# An antibody against a C1 family peptidase, mutation by mutation

A tryptophan sits on a strand of this target with leucines nearby, forming a greasy patch bordered by loops that offer glycine backbone, an aspartate and histidines. The target is a C1 family peptidase from Actinomycetes, and the binder is an antibody Fv with a heavy chain (HC) and a light chain (LC). Every structure and binding outcome here comes from a computational prediction; nothing has been measured at the bench.

Target sequence: MKHDGVEDPLEEALAQLRPVILVVEVTDQFHWPNGDGIVAVPDVRATVGGYHAVTCVGAANHPVHGRLLLIKNSWGTEWGLGGYCWLPVDYLEGFAVQAAIIDVVSES

Starting antibody: VH: EVQLQQSGPELVKPGASVKMSCKASGYTSKYDFAHWVKQKPGQGLEWIGYIVLGLDVAKYNEKFKGKATLTSDKSSSTAYMELSSLTSEDSAVYYCARGFGMEYWGQGTLVTVSA VL: DIVMTQSPATLSVTPGDRVSLSCRASQSVSDSLHWYRQKSHESPRLLIKYASHSSSGIPSRFSGSGSGSDFTLSINSVEPEDVGVYYCQNSYYIPYTFGSGTKLEIK

Backbone model:
């Protein structure tokens, strides 16, 4: 099955249990995920944030927020869901700068 | 259709522990939240905590740390809560709620602590 | 802990009335506010999620509005089956907190 955009290759890698490195802009919403671990997508860009590399290790569908990526972060277990968060795909569209699959070469 | 089945009522003595369960069927999410909520007779709702089945991640209301222990078995889609060192203040109905929020609710487990 | 203040504590109405239930958070919870109804001797039931989104199977007479710290649940034509206690709940901060509830009664 062919996929379009960054979202499709990411989903394909996750289906194969391959983690993906994402470089995202750090926003206030990323610093402070909601109580259920969801990072809100900013309505407006308040200030230019720094960039941070995180690992995408899964995905799920949310009935209101749509497709969420399970992100493993390096800021300790007090952040988010014990060190994880749910990052909406919409956040990637506005606030991600690159993705790289952590992968080994496999037969095509 | 998601259905939640909680374990039956418990009548226990002060100082004992009780472990209750919450099994989901019809649930298709790979990452499943199980929340626990306390309700004393005639009173409101108090959130105890949640666990994400399949991840080693639980979050607790600080009030219930040391009282409640949340565990799970993802293969059976079952969440567990153990309450320790029971007192009369622990007599309540304990609800399990599943989903990203508290979208699906079990029927409640009545715990009665009586000398 | 975020305190969720609900008003009124009790609301006595006639079937067909339009009613509004208020929920105020002690600080902003963004849109992470949810409404439940608990009928006598039943489990709570999710009505509205994320301030304004109807849960599956909930009658269209229920609607939610607000954001930040002030939220409203509206019932545009109360039916006798709507008797119960209505709770709002924050999921923006740990611990999740519920309001003390609004009891809806039929005159």
């Amino acid at each position: 099955m062919k996929h379009d955009g960054v979202e499709d290759p990411l989903e394909e890698a996750l289906a194969q249990l391959r983690p993906v490195i994402l470089v995202v802009e750090v926003t206030d919403q990323f610093h402070w995920p909601n109580g259920d671990g969801i990072v809100a997508v900013p309505d407006v860009r308040a200030t230019v944030g720094g960039y941070h590399a995180v690992t995408c290790v899964g995905a799920a569908n949310h009935p209101v927020h749509g497709r969420l990526l399970l992100i493993k972060n390096s800021w300790g277990t007090e952040w988010g869901l014990g060190g994880y968060c749910w990052l909406p795909v919409d956040y990637l569209e506005g606030f991600a700068v690159q993705a790289a699959i952590i992968d080994v070469v496999s037969e095509s | 259709e998601v259905q939640l089945q909680q374990s039956g009522p418990e009548l226990v003595k002060p100082g004992a522990s009780v472990k209750m369960s919450c099994k989901a069927s019809g649930y298709t999410s790979k990452y499943d939240f199980a929340h626990w909520v306390k309700q004393k007779p005639g009173q409101g709702l108090e959130w105890i905590g949640y666990i994400v089945l399949g991840l080693d991640v639980a979050k607790y209301n600080e009030k219930f740390k040391g009282k409640a222990t949340l565990t799970s078995d993802k293969s059976s889609s079952t969440a567990y809560m153990e309450l320790s060192s029971l007192t009369s203040e622990d007599s309540a109905v304990y609800y399990c709620a599943r989903g990203f929020g508290m979208e699906y609710w079990g029927q409640g487990t009545l715990v009665t602590v009586s000398a | 802990d975020i305190v969720m203040t609900q008003s009124p504590a009790t609301l006595s109405v006639t079937p067909g009335d339009r009613v509004s239930l208020s929920c105020r958070a002690s600080q902003s919870v963004s849109d992470s506010l949810h409404w439940y109804r608990q009928k006598s001797h039943e489990s709570p039931r999710l009505l509205i999620k994320y301030a304004s989104h109807s849960s599956s199977g909930i009658p269209s007479r229920f609607s939610g509005s607000g954001s930040g710290s002030d939220f409203t649940l509206s019932i545009n034509s109360v039916e006798p089956e709507d008797v119960g206690v209505y709770y709002c709940q924050n999921s923006y901060y740990i611990p999740y907190t519920f309001g003390s509830g609004t009891k809806l009664e039929i005159k």

Numbering runs sequentially along each chain, following no antibody scheme. Binder residues are marked HC or LC, and unmarked residues belong to the target. Each design mutates the incumbent, the best design so far, and is judged against it. Mutations come in pairs, so credit and blame are usually shared.

## Design 1: HC tyrosine 31 to leucine, HC phenylalanine 33 to threonine

These CDR-H1 mutations are expected to hurt. HC Tyr31 lies against Leu70 and Trp86; the leucine keeps Leu70 but trades Trp86 for Leu81 and Tyr84. HC Thr33 loses the phenylalanine's contact with Leu81. The pose shifts, and the backbone hydrogen bond from HC Tyr50 moves from Gly35 to Gly80. The smaller side chains may brace the antibody less well against the hydrophobic patch.

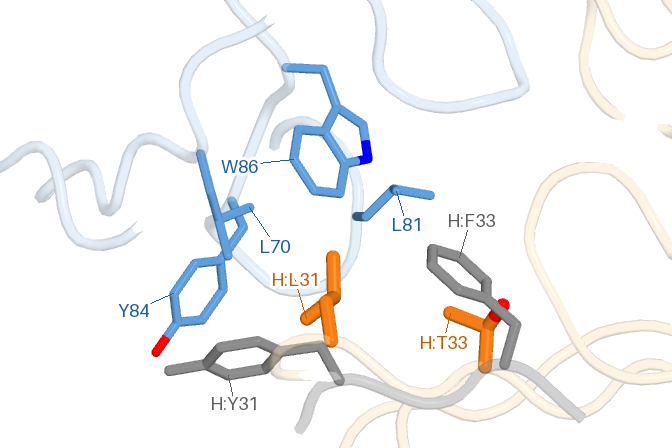
HC tyrosine 31 to leucine and phenylalanine 33 to threonine near Leu70, Leu81 and Trp86, with the old binder laid onto the new pose (old side chains gray, new orange, target blue). Throughout, dashed lines are the polar contacts of just the one model drawn; the description keeps to bonds found in a majority of the models.

## Design 2: LC tyrosine 93 to histidine, LC tyrosine 96 to leucine

This design is expected to be a far weaker binder. In the incumbent's CDR-L3, LC Tyr96 rests on Gly35, while LC Tyr93 only grazes it. Glycine leaves its backbone exposed, which may suit a flat ring better than a branched leucine. The mutant cannot be placed reliably, however, so its contacts are unknown.

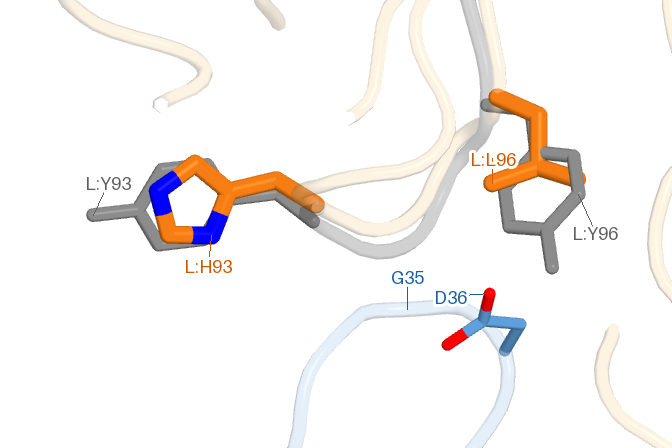
LC tyrosine 93 to histidine and tyrosine 96 to leucine, with Gly35 and Asp36.

## Design 3: LC tyrosine 50 to leucine, LC histidine 53 to leucine

Together these are expected to hurt badly. In CDR-L2, LC Tyr50 hydrogen-bonds to Asp36 and His62 and lies along His62, Val64 and His65, while LC His53 touches Val64. Leucine side chains cannot hydrogen-bond, but no trustworthy pose emerges to show whether that is the problem.

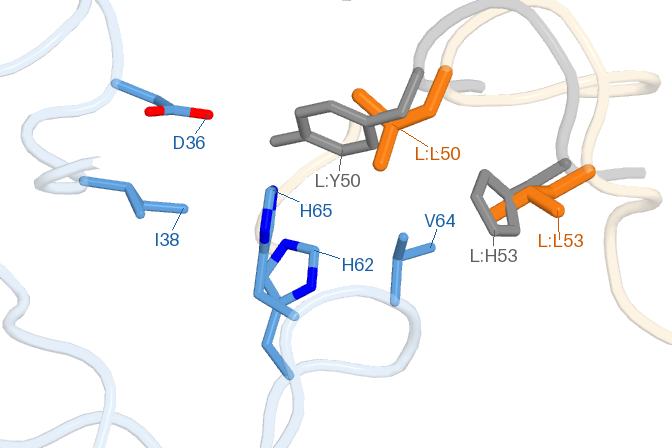
LC tyrosine 50 and histidine 53, each mutated to leucine, with Asp36, His62, Val64 and His65.

## Design 4: HC lysine 59 to aspartate, LC isoleucine 94 to leucine

The result is expected to be a weaker binder. HC Lys59, in CDR-H2, donates a hydrogen bond to the Gly80 backbone. Aspartate is shorter, cannot donate, and hardly reaches Gly80. LC Leu94 in CDR-L3 meets Gly35 as the isoleucine does, so the missing lysine is the likelier cause.

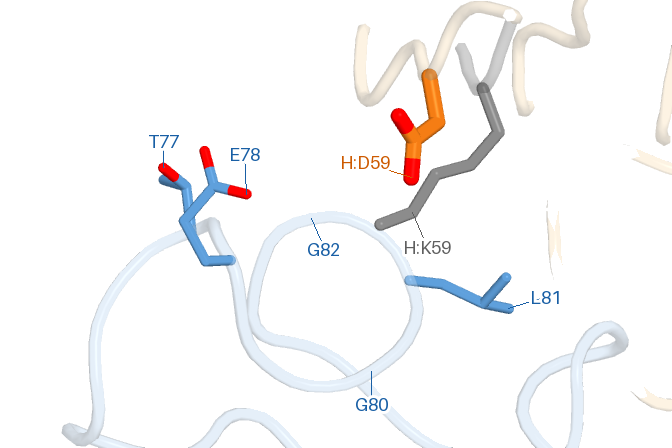
HC lysine 59 to aspartate, beside Glu78, Gly80 and Leu81.

## Design 5: HC valine 57 to isoleucine, LC tyrosine 50 to phenylalanine

This conservative pair is expected to hurt. HC Ile57, in CDR-H2, keeps Leu81 and adds Tyr84. LC Phe50 stays against His62 and Val64 but loses His65 and, lacking a hydroxyl, the hydrogen bonds to Asp36 and His62. Packing increases elsewhere without rescuing the design, and the cost cannot be assigned to either mutation alone.

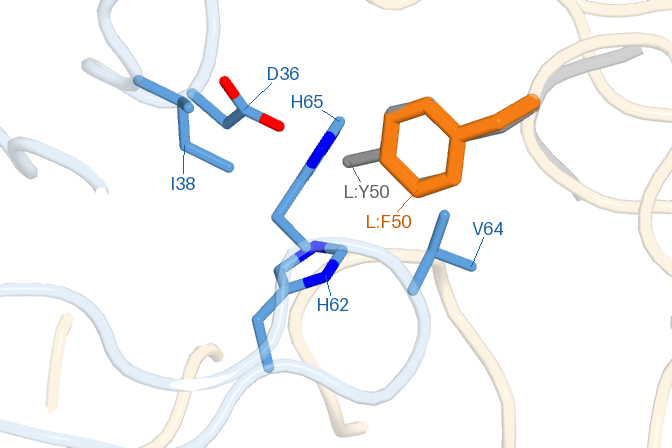
LC tyrosine 50 to phenylalanine, among Asp36, His62, Val64 and His65.

## Design 6: HC serine 29 to aspartate, LC tyrosine 96 to phenylalanine

The pair is expected to help, and both mutations enter the incumbent. LC Phe96 keeps Gly35 and now meets Asp36 too, suggesting that the ring does not need its hydroxyl. HC Asp29, in CDR-H1, brushes Asn61, where serine makes no lasting contact. Elsewhere, HC Tyr50 gains Asp36, HC Lys59 gains Leu81 and HC Phe100 gains Ile38, though LC Tyr50 loses its hydrogen bond to Asp36.

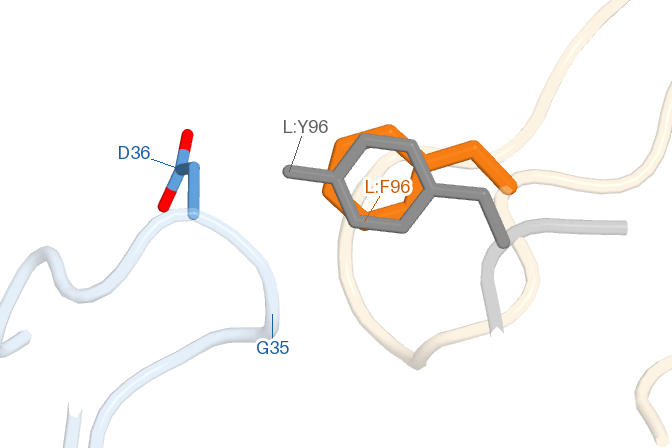
LC tyrosine 96 to phenylalanine, next to Gly35 and Asp36.

## Design 7: LC serine 32 to asparagine, LC tyrosine 92 to leucine

Expected to be a stronger binder, this design becomes the incumbent. LC Asn32 in CDR-L1 only skims Asn34, as the serine does. LC Leu92 in CDR-L3 preserves both the packing against Asn34 and the backbone-to-backbone hydrogen bond with Gly35, which needs no particular side chain. HC Phe33 newly reaches Trp86, but the local contacts do not explain the gain.

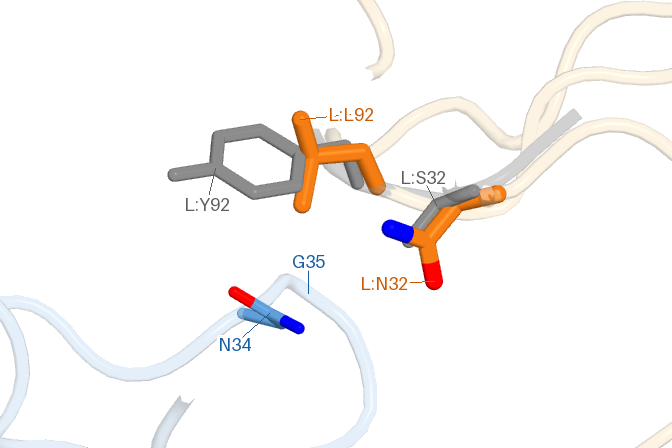
LC serine 32 to asparagine and tyrosine 92 to leucine, with Asn34 and Gly35.

## Design 8: LC leucine 92 to glutamine, LC phenylalanine 96 to proline

These mutations are expected to hurt severely. LC Gln92 keeps the backbone bond and adds a hydrogen bond to Asn34. LC Pro96, however, lets go of Gly35 and Asp36, and HC Tyr50 loses its hold on both. Proline is small and constrains the backbone, so it plausibly disrupts the surface that receives this target loop.

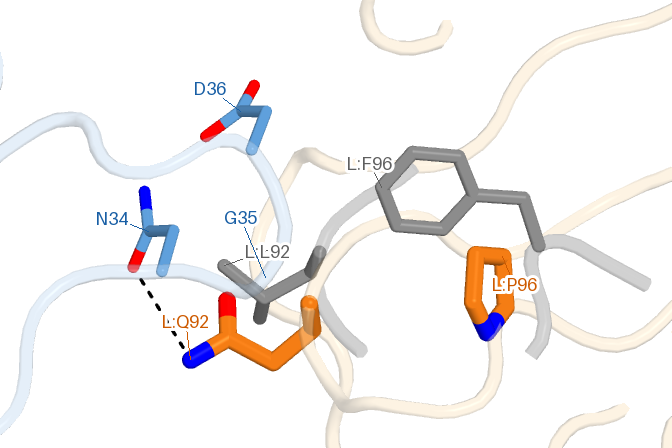
LC leucine 92 to glutamine and phenylalanine 96 to proline, along Asn34, Gly35 and Asp36.

## Design 9: HC phenylalanine 100 to methionine, LC leucine 92 to phenylalanine

Here the antibody is expected to be a weaker binder. HC Phe100, in CDR-H3, nestles among Ile38, Ala60, His62, Leu68 and Trp86; the slimmer methionine gives up Ile38 and Leu68. LC Phe92 repeats the leucine's contacts. Looser packing may contribute, but so may restoring a ring at LC 92.

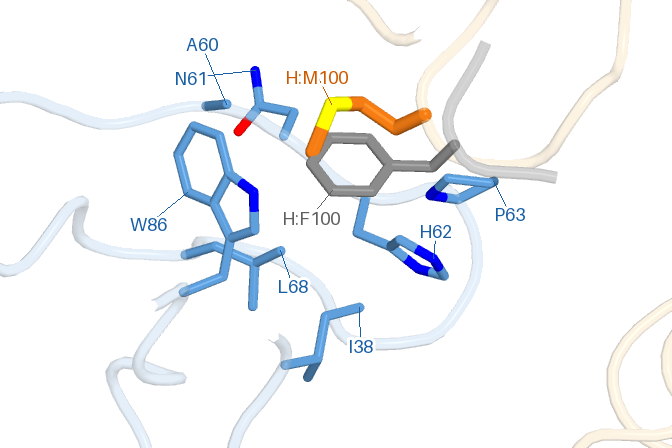
HC phenylalanine 100 to methionine, amid Ile38, Ala60, His62, Leu68 and Trp86.

## Design 10: HC phenylalanine 33 to tyrosine, LC lysine 49 to methionine

This combination is expected to help, and it takes over as the incumbent. HC Phe33 has only packing contacts with Asp36 and Trp86. Tyrosine stays against Asp36 and hydrogen-bonds to its backbone and to Trp86, as befits a hydroxyl that can both donate and accept. In the framework, LC Met49 keeps Val64 and adds Pro63, nonpolar neighbors that probably suit it better than a charged lysine. HC Phe100 loses Ile38.

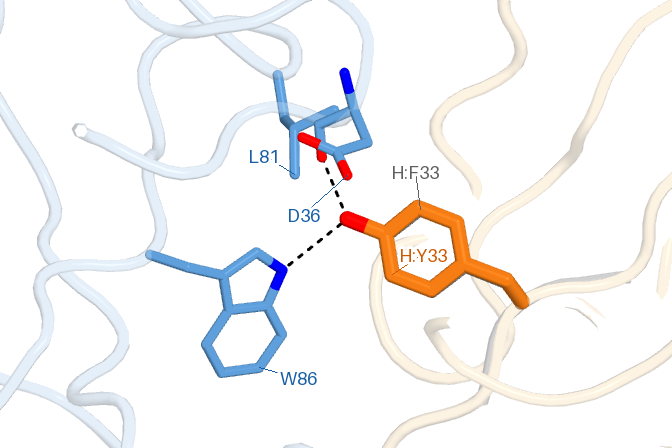
HC phenylalanine 33 to tyrosine, with Asp36, Leu81 and Trp86.

## Design 11: HC tyrosine 33 to asparagine, LC serine 91 to aspartate

The mutations are expected to hurt. HC Asn33 is polar but apparently too short, losing both Asp36 and Trp86. In CDR-L3, LC Ser91 lightly touches Gly35, whereas the aspartate puts a negative charge near Asp36. Lost hydrogen bonds and charge repulsion could each contribute.

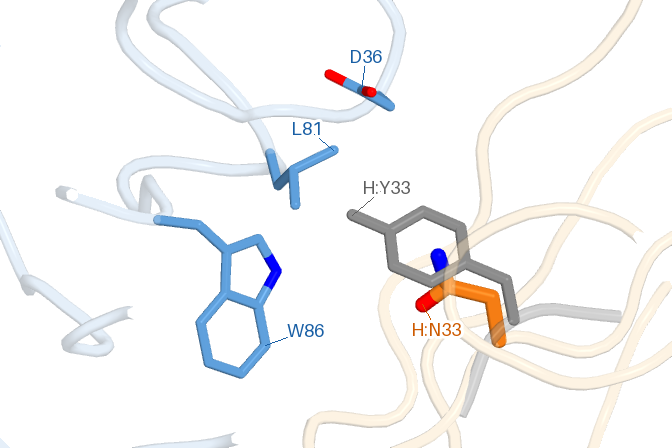
HC tyrosine 33 to asparagine, with Asp36, Leu81 and Trp86.

## Design 12: HC valine 52 to isoleucine, LC tyrosine 50 to leucine

This pair is expected to make little difference, and the incumbent stays. HC Ile52 in CDR-H2 touches Leu81 as valine does, and HC Leu55 joins it there. LC Leu50 keeps Val64 and His65 but loses His62, hydrogen bond included. The tyrosine therefore seems dispensable in this setting, which cautions against blaming its loss alone for designs 3 and 5.

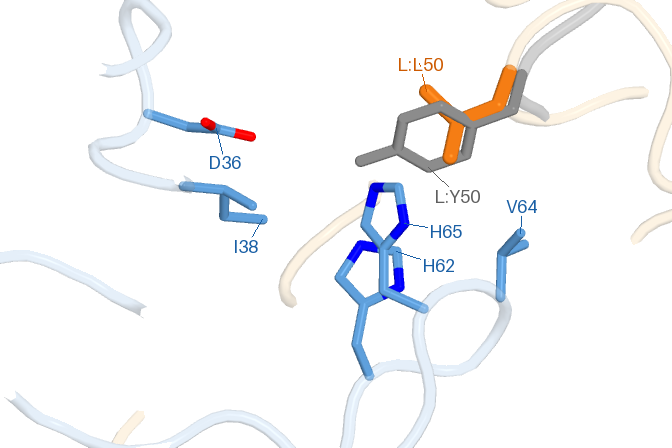
LC tyrosine 50 to leucine, among Asp36, His62, Val64 and His65.

## Design 13: HC tyrosine 31 to proline, LC tyrosine 50 to arginine

This antibody is expected to be a weaker binder. HC Pro31 keeps Trp86 but exchanges Leu70 for Ala60. LC Arg50 loses His62 and instead hydrogen-bonds to His65, while HC Val52 and HC Lys59 slip off Leu81. Since design 12 tolerates losing His62, the proline or the added charge is a likelier explanation.

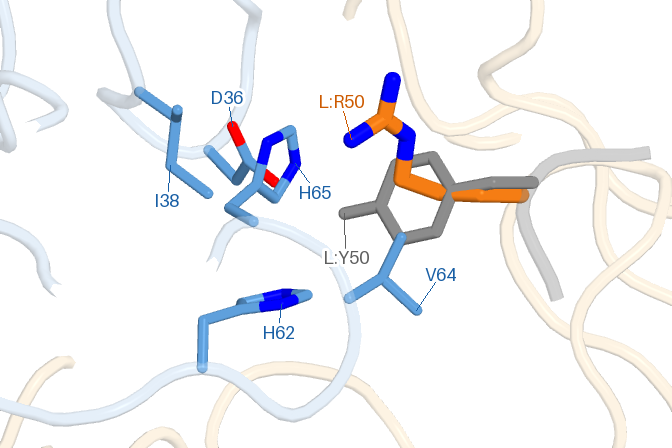
LC tyrosine 50 to arginine, among Asp36, His62, Val64 and His65.

## Design 14: HC tyrosine 33 to phenylalanine, LC phenylalanine 96 to tryptophan

A much weaker binder is expected from this pair. HC Phe33 touches Asp36 and Leu81 but forfeits the tyrosine's hydrogen bonds. LC Trp96 keeps Asp36 and loses Gly35, perhaps because its larger ring fits poorly. HC Val52 and HC Lys59 also leave Leu81.

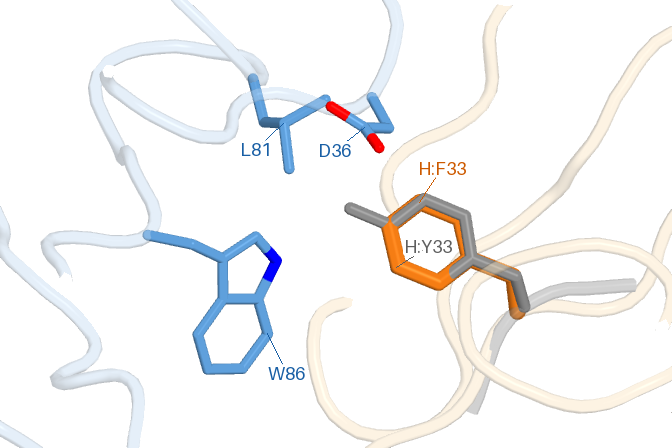
HC tyrosine 33 to phenylalanine, with Asp36, Leu81 and Trp86.

## Design 15: HC phenylalanine 100 to leucine, LC histidine 53 to tryptophan

These mutations are expected neither to help nor to hurt appreciably, and are not kept. HC Leu100 retains only His62, giving up Ala60, Leu68 and Trp86. LC Trp53 meets Val64 as histidine does, and LC Tyr50 gains a hydrogen bond to His65. Either the light chain compensates, or HC Phe100 matters less than its contacts suggest.

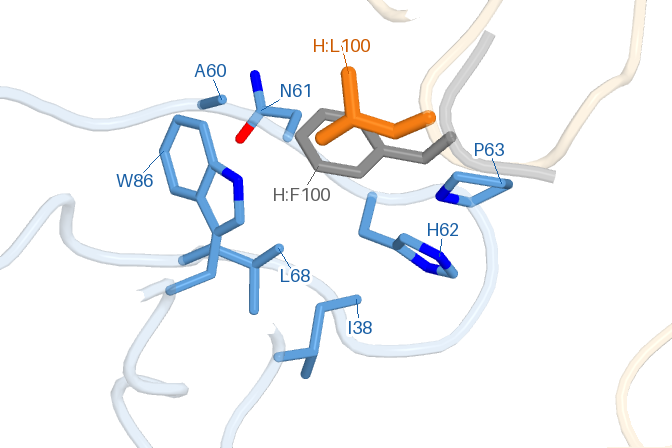
HC phenylalanine 100 to leucine, amid Ala60, His62, Leu68 and Trp86.

## Design 16: HC tyrosine 33 to phenylalanine, LC phenylalanine 96 to methionine

The pair is expected to hurt. HC Phe33 again lacks the hydrogen bonds to Asp36 and Trp86, while LC Met96 keeps both Gly35 and Asp36. Design 14 differs only at LC 96 and fares worse, so flexible methionine appears to fit there better than bulky tryptophan.

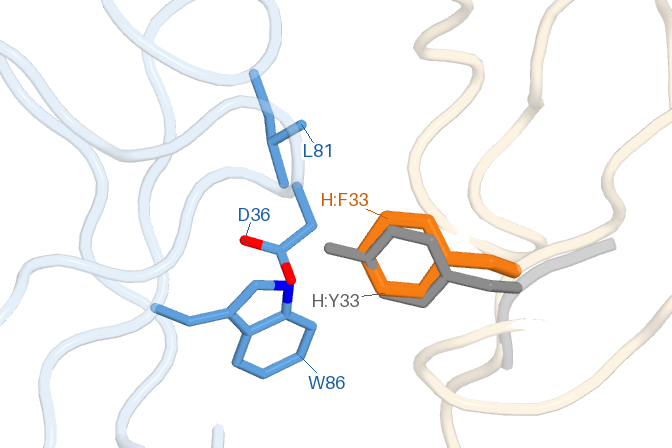
HC tyrosine 33 to phenylalanine, with Asp36, Leu81 and Trp86.

## Design 17: HC tyrosine 33 to asparagine, HC tyrosine 50 to alanine

This design is expected to be a far weaker binder. HC Tyr50, in CDR-H2, hydrogen-bonds to the Gly35 backbone and lies against Asp36 and Leu81. Alanine reaches none of them, and HC Asn33 again makes no lasting contact. Removing both tyrosines probably strips the heavy chain of its grip on the Gly35 loop.

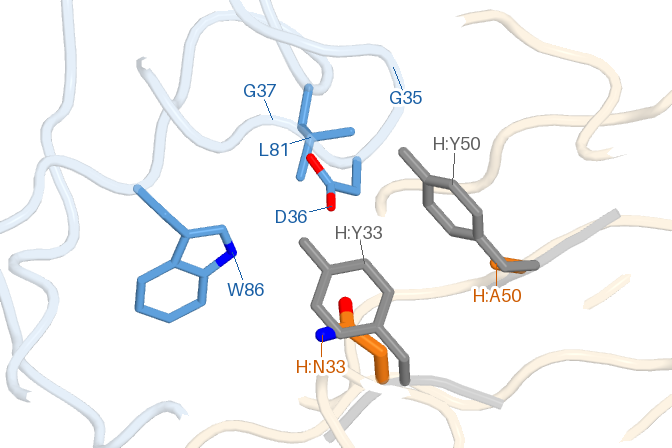
HC tyrosine 50 to alanine and tyrosine 33 to asparagine, with Gly35, Asp36, Leu81 and Trp86.

## The final design

Design 10 is the best overall. It carries HC Asp29 and Tyr33, with LC Asn32, Met49, Leu92 and Phe96. Its interface is modelled with confidence, and it is expected to be a much stronger binder than the starting antibody.

Final antibody: VH: EVQLQQSGPELVKPGASVKMSCKASGYTDKYDYAHWVKQKPGQGLEWIGYIVLGLDVAKYNEKFKGKATLTSDKSSSTAYMELSSLTSEDSAVYYCARGFGMEYWGQGTLVTVSA VL: DIVMTQSPATLSVTPGDRVSLSCRASQSVSDNLHWYRQKSHESPRLLIMYASHSSSGIPSRFSGSGSGSDFTLSINSVEPEDVGVYYCQNSLYIPFTFGSGTKLEIK

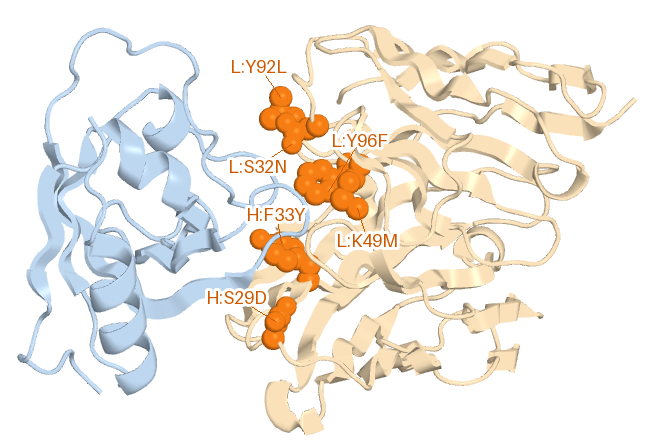
The final complex, with the target pale blue, the binder pale orange and side chains that differ from the start as orange spheres.

## What this target wants

The predictions favor a close grip on the loop from Asn34 to Asp36. Tyrosines at HC 33 and HC 50 supply both reach and hydrogen bonds, with HC Tyr33 bridging to Trp86. Phenylalanine is the preferred ring at LC 96, and LC 92 binds Gly35 through its backbone, with leucine the favored side chain.

Around this core, they favor HC Tyr31 against Leu70 and Trp86, aliphatic CDR-H2 residues over Leu70 and Leu81, HC Lys59 donating to Gly80, and LC Met49 beside Pro63 and Val64. LC Tyr50 and HC Phe100 make broad contacts, yet each can give way to leucine in at least one pairing.

Bearing in mind that every mutation has a partner, the predictions argue against shortening the tyrosines at HC 31, 33 and 50, removing the hydroxyl at HC 33, putting leucine, proline or tryptophan at LC 96, and placing aspartate at HC 59 or at LC 91, close to the target's Asp36.